The target is 6-carboxy-5,6,7,8-tetrahydropterin synthase from Bacteroidota.

Target sequence: MLISKTFKWDAAHRLPKHQAKCRHLHGHTYTMTVEFEGNINDEGMVIDFGEIRKILTPYIDQLDHTTIICKDDTELLEIFQQKAWRHFLLPYDSTAENLCRYFSTLLIQNHQHFLRENGITAIGIKIYETETSCAYLHTQVEV

Starting nanobody, numbered sequentially along the chain: EVQLVESGGGVVQPGGSLRLSCVASRIIFAARQMAWYRQTPGNQRDWLATITPINFTEYADSVKGRFTVSRDNAKNTVYLQMNSLRPEDTALYYCRDPVRGYWGQGTLVTVSS

All structures and binding changes described here are a computational model's predictions, not experimental observations.

## Design 1: P53N and F56R

P53N with F56R, both in CDR2, came out level with the starting design in the prediction. Asn53 gave up proline's backbone hydrogen bond to target Asn110 but bonded to Tyr102 and Gln109. Arg56 kept only Pro91 of phenylalanine's target partners, while binder Thr52 and Glu58 picked up the abandoned contacts. Gains may have offset losses, and the start remained the baseline.

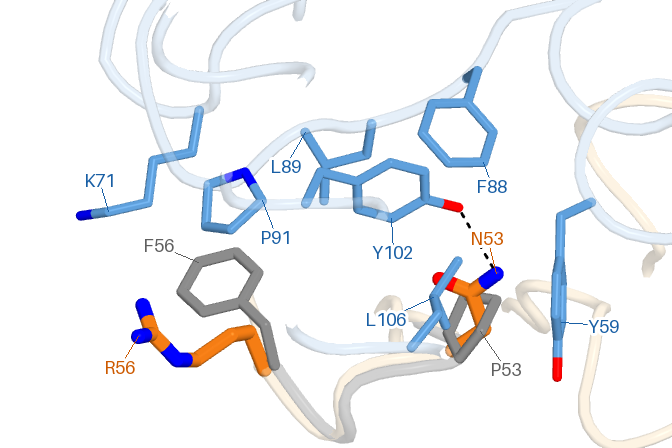
P53N and F56R near target Tyr102, Leu89 and Pro91, with old side chains gray, new ones orange and target residues blue. Dashes in these pictures mark polar contacts in a single prediction; only those that persist from model to model count as bonds in the text.

## Design 2: R32T

R32T was favored by the calculation. In CDR1, Arg32 had only grazed target Gln62, whereas threonine packed against it. Binder Arg100 also no longer sat close to target Arg86. Shedding a long cation and easing that repulsion may both have helped. This became the baseline.

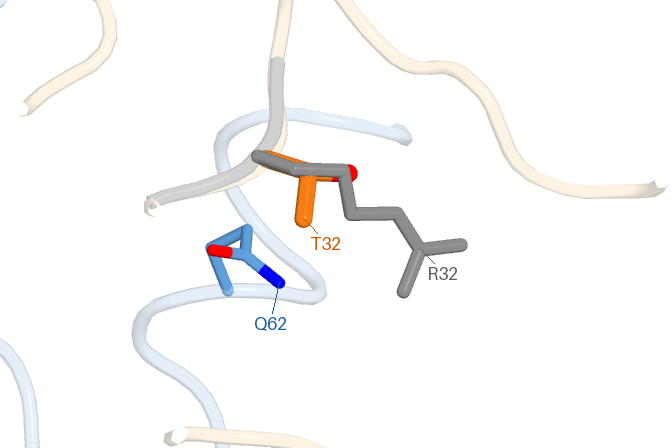
R32T beside target Gln62.

## Design 3: F56L

F56L was predicted to destabilize the complex and was dropped. Phenylalanine had spanned target Lys71, Leu89 and Pro91, but leucine reached only Pro91. A smaller hydrophobe apparently left this patch uncovered.

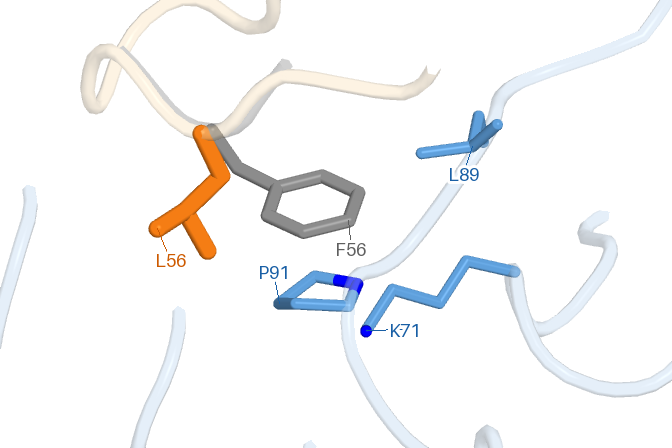
F56L with target Lys71, Leu89 and Pro91.

## Design 4: I28T and T32S

I28T with T32S made little predicted difference, so the baseline stood. Thr28 rested on target Pro58 as isoleucine had. Serine, lacking threonine's methyl group, nearly lost touch with target Gln62, suggesting that this packing was not essential.

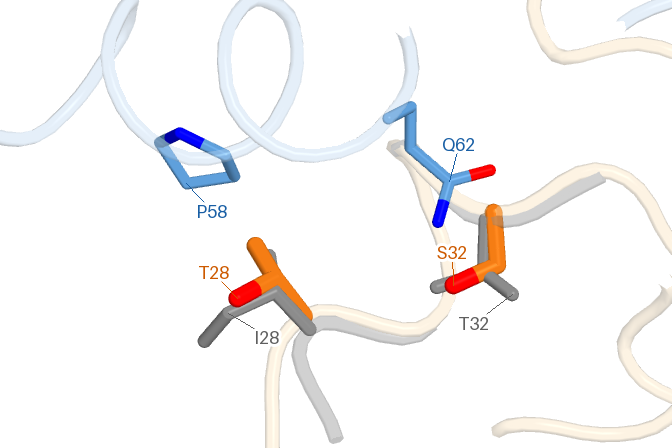
I28T and T32S near target Pro58 and Gln62.

## Design 5: P98A

The calculation was indifferent to P98A, which was not kept. In CDR3, proline and alanine both merely brushed target Trp85, Arg86 and His87. The proline ring itself seemed dispensable.

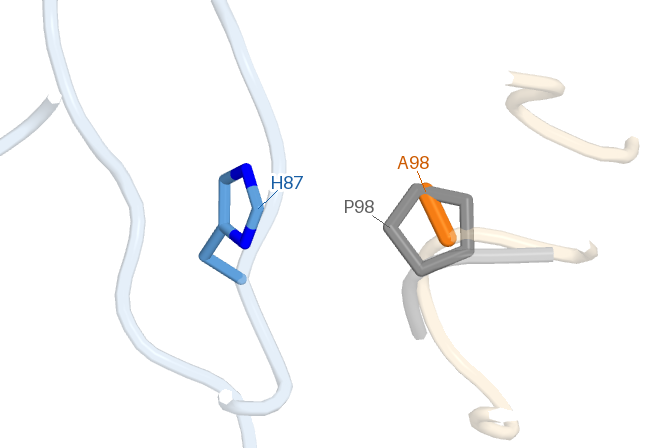
P98A beside target His87.

## Design 6: A31N and Q33F

A31N with Q33F came out far behind in the prediction and was discarded. Ala31 had lain against target Pro58 and Tyr59, and Gln33 had hydrogen-bonded to target Gln62 and the Leu89 backbone. Either larger residue might have crowded the interface, but the model found no reliable binding arrangement to explain the loss.

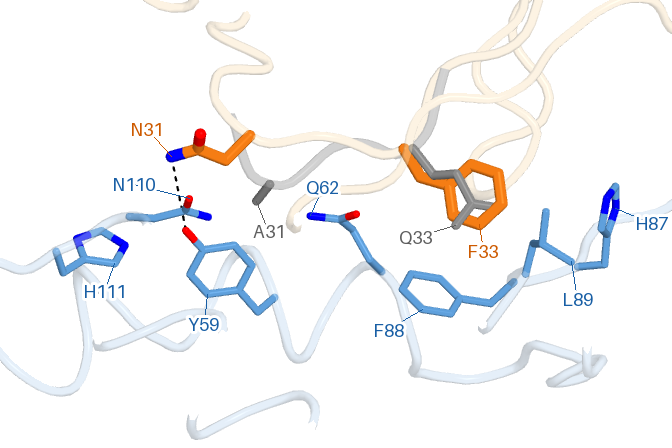
A31N and Q33F with target Tyr59, Gln62, Phe88 and Leu89.

## Design 7: A30I

A30I was predicted to stabilize the complex and became the baseline. This CDR1 alanine had scarcely reached target Tyr59 and Asn110. Isoleucine packed against Asn110, probably filling space that a methyl group left empty.

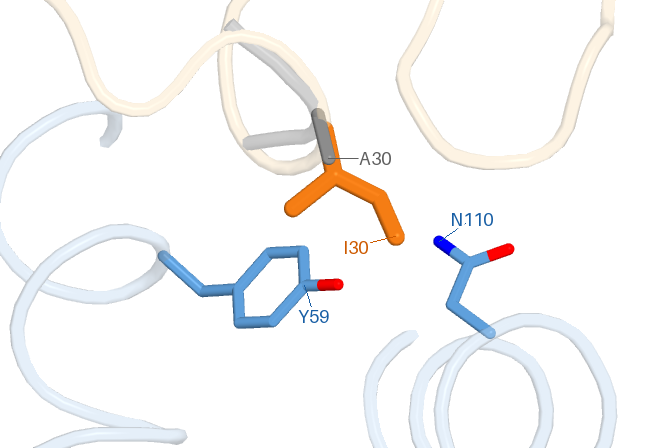
A30I near target Tyr59 and Asn110.

## Design 8: I30R and R96I

I30R with R96I was disfavored by the calculation and set aside. Arg30 traded packing on target Asn110 for contact with His111 and hydrogen bonds to Tyr59 and the backbone of Lys54 and Ile55. In CDR3, Ile96 could not replace arginine's hydrogen bond to the target Ala84 backbone. Either mutation could have been responsible.

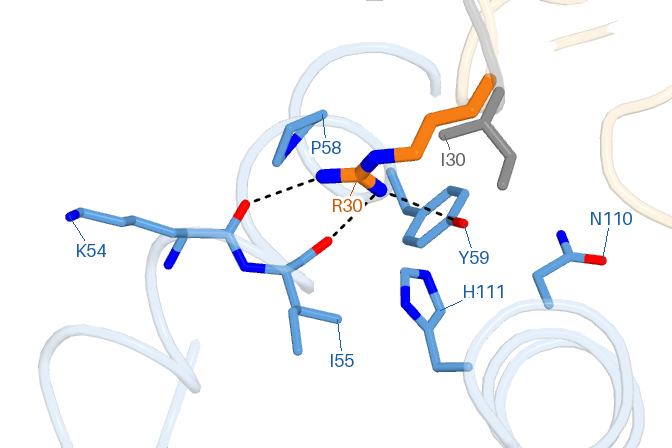
I30R among target Lys54, Ile55, Tyr59, Asn110 and His111.

## Design 9: I54L and F56M

I54L with F56M came out behind in the prediction, leaving the baseline unchanged. Leu54 kept target Tyr102, Thr105 and Leu106 but lost Pro91 and a backbone hydrogen bond to Gln109. Met56 held target Leu89 and Pro91 but not Lys71. Both replacements were hydrophobic, so shape probably mattered.

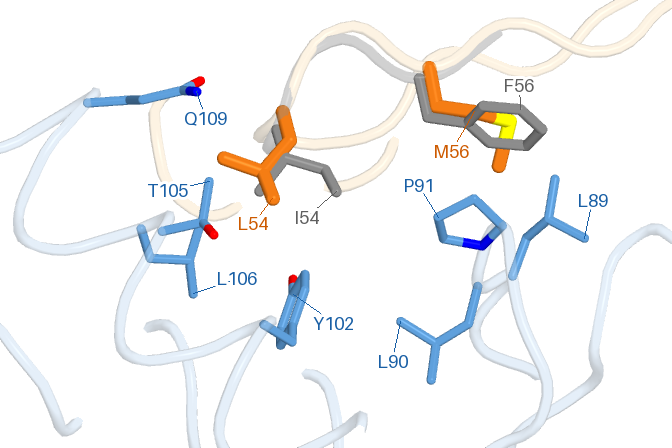
I54L and F56M with target Leu89, Pro91, Tyr102 and Leu106.

## Design 10: I28T and Q33M

The calculation favored I28T with Q33M, and both were carried forward. Thr28 preserved the contact with target Pro58. Met33 lost glutamine's hydrogen bond to the target Leu89 backbone but kept its own backbone bond to Gln62 and extended its packing from Phe88 and Leu89 to His87. Binder Thr52 and Phe56 also gained target Leu89 and Leu90, respectively. A flexible nonpolar chain plausibly suits this strand, although Q33M was never tried alone.

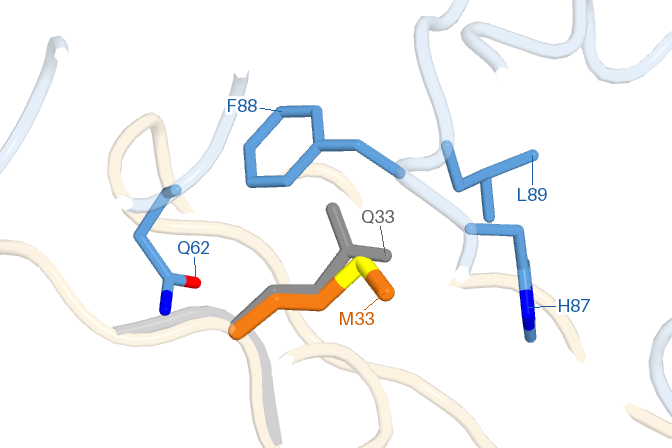
Q33M against target Gln62, His87, Phe88 and Leu89.

## Design 11: P98E

P98E was predicted to destabilize the complex greatly and was not retained. Like proline, glutamate hardly touched the target, yet CDR1 contacts shifted: binder Thr28 and Ala31 left target Pro58, and Ile30 left Asn110. The local contacts did not explain so large an effect.

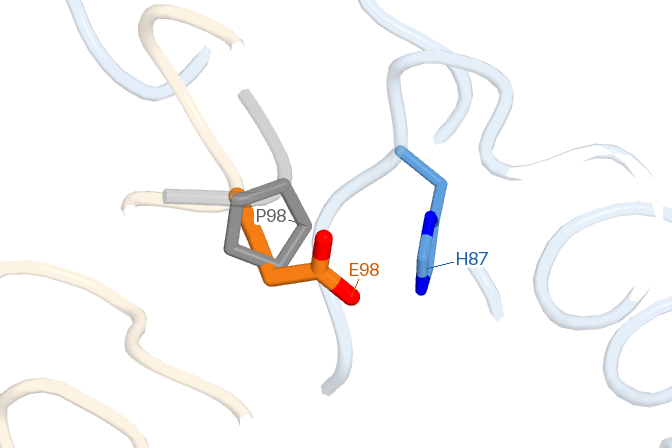
P98E beside target His87.

## Design 12: P53R

P53R was strongly disfavored by the calculation and dropped. In the baseline, Pro53 nestled against target Tyr59 and Phe88, with its backbone bonded to Asn110. A long, charged arginine may not fit between those rings, though the variant's placement was too uncertain to tell.

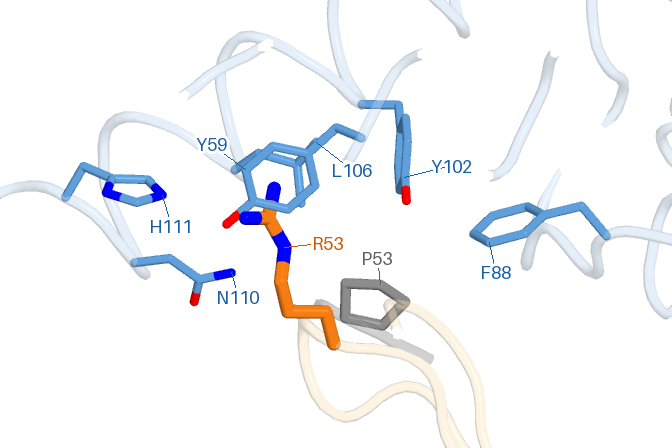
P53R, laid onto the earlier design's pose, near target Tyr59, Phe88 and Asn110.

## Design 13: T32I and E58K

T32I with E58K left the predicted stability about the same, and neither was kept. Ile32 packed on target Gln62 as threonine had. In CDR2, Glu58 had only skimmed target Leu89, while lysine lay against Leu77 and Leu89. The added contact brought no evident net benefit.

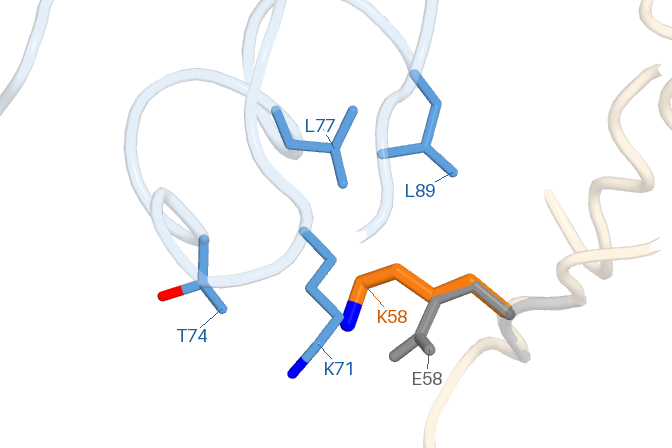
E58K near target Leu77 and Leu89.

## Design 14: M33W and P53N

M33W with P53N came out far behind in the prediction and was abandoned. Trp33 still covered target His87 through Leu89 but lost the backbone bond to Gln62. Asn53 exchanged proline's contacts for a hydrogen bond to target Tyr102, and binder Thr32, Thr52 and Phe56 lost packing. Since P53N had been tolerated in design 1, the bulky indole was the likelier cause, though that design differed elsewhere.

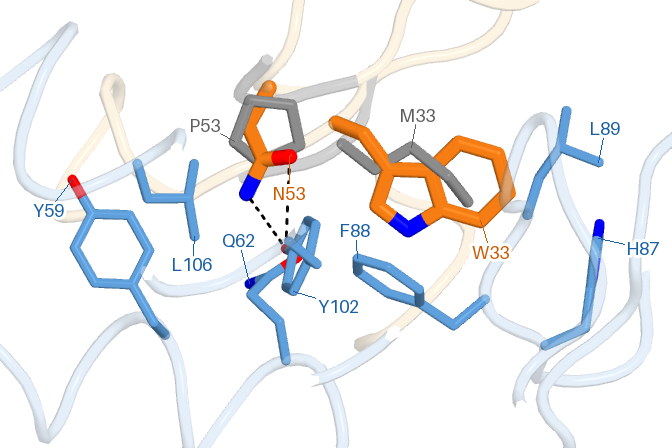
M33W and P53N with target Gln62, Phe88, Leu89 and Tyr102.

## Design 15: P53L and I54V

The calculation strongly disfavored P53L with I54V, and the baseline held. Leu53 touched target Tyr59 and Leu106 but lost Phe88 and the Asn110 bond. The shorter Val54 kept only target Tyr102 and Thr105. CDR1 contacts also rearranged, suggesting that reshaping CDR2 disturbed the neighboring loop.

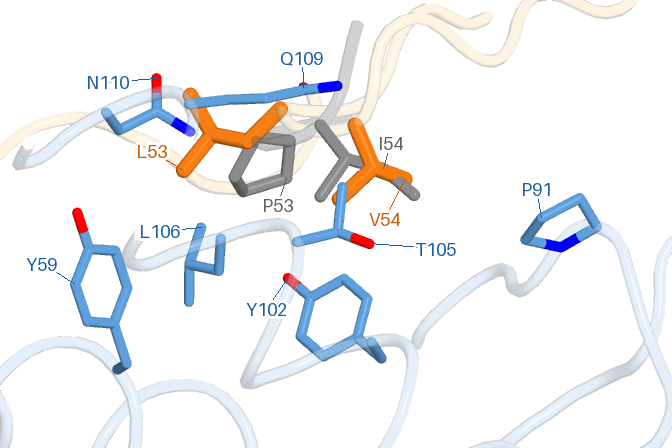
P53L and I54V near target Tyr59, Tyr102, Thr105 and Leu106.

## Design 16: P98K

P98K fell far behind in the prediction and was not adopted. Lysine packed on target His87, which proline had only brushed, but binder Met33 lost that contact and Arg96 lost its bond to target Ala84. Given the alanine and glutamate results, this position seemed intolerant of long side chains of either charge.

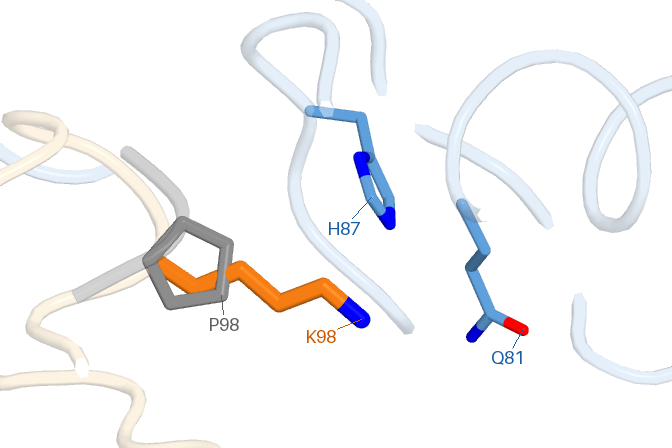
P98K near target Gln81 and His87.

## Design 17: T52Y and V99K

T52Y with V99K was predicted to destabilize the complex substantially and was discarded. Tyr52 added target Phe88 and a hydrogen bond to the Leu89 backbone. Lys99 bonded to the backbone of target Asp61 and Asp64, but lost valine's backbone bond to Arg86 and put a positive charge beside it. Binder Thr32, Met33 and Arg96 all lost contacts, so crowding or repulsion may have outweighed the new bonds.

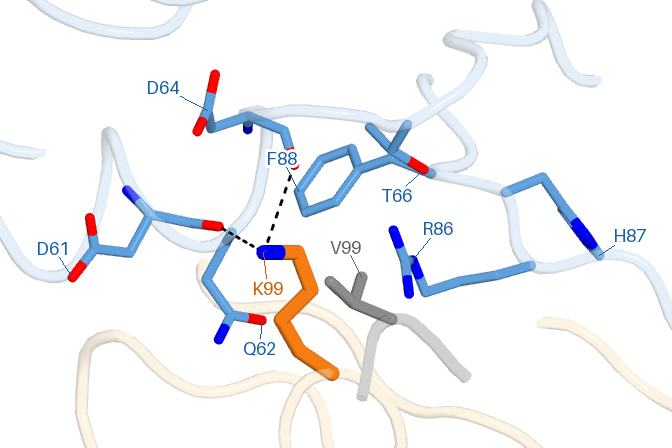
V99K among target Asp61, Gln62, Asp64 and Arg86.

## What the target wants

The best design overall was design 10, which carried I28T, A30I, R32T and Q33M and came out far ahead of the start in the prediction.

Final sequence: EVQLVESGGGVVQPGGSLRLSCVASRITFIATMMAWYRQTPGNQRDWLATITPINFTEYADSVKGRFTVSRDNAKNTVYLQMNSLRPEDTALYYCRDPVRGYWGQGTLVTVSS

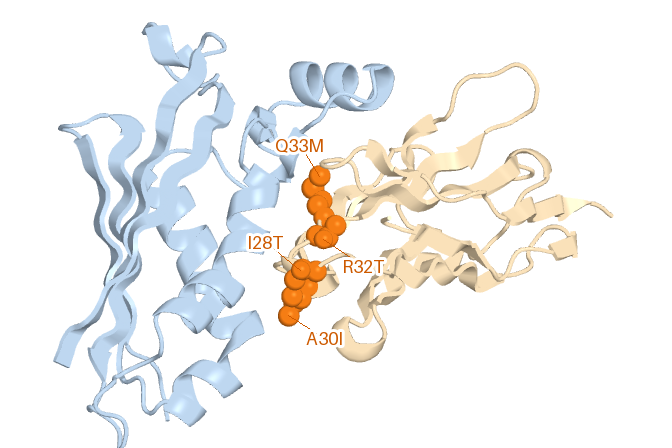
The final complex, with the target pale blue, the binder pale orange and side chains that differ from the start as orange spheres.

The predictions favor close, mostly nonpolar packing. In CDR1, that means isoleucine at 30 against target Asn110, a modest uncharged residue at 32 beside Gln62, and methionine at 33 along His87 to Leu89. Thr28 and Ala31 cover target Pro58.

In CDR2, they favor keeping Pro53 against target Tyr59 and Phe88, Ile54 among Pro91, Tyr102, Thr105 and Leu106, and the broad ring of Phe56 across Lys71 and Leu89 to Pro91. Binder Thr50 and Thr52 also rest on target Leu89, and framework Trp47 on Gln81. In CDR3, Arg96 and Val99 supply hydrogen bonds to target Ala84 and Arg86, while position 98 is best left as proline or alanine.

The calculations argue against arginine at 53, leucine at 56 and long charged residues at 98. Less certainly, because these mutations came in pairs, they discourage aromatics at 33 or 52, reshaping Ile54, removing Arg96 and placing lysine at 99. New hydrogen bonds gave no net predicted gain when established contacts were lost along with them.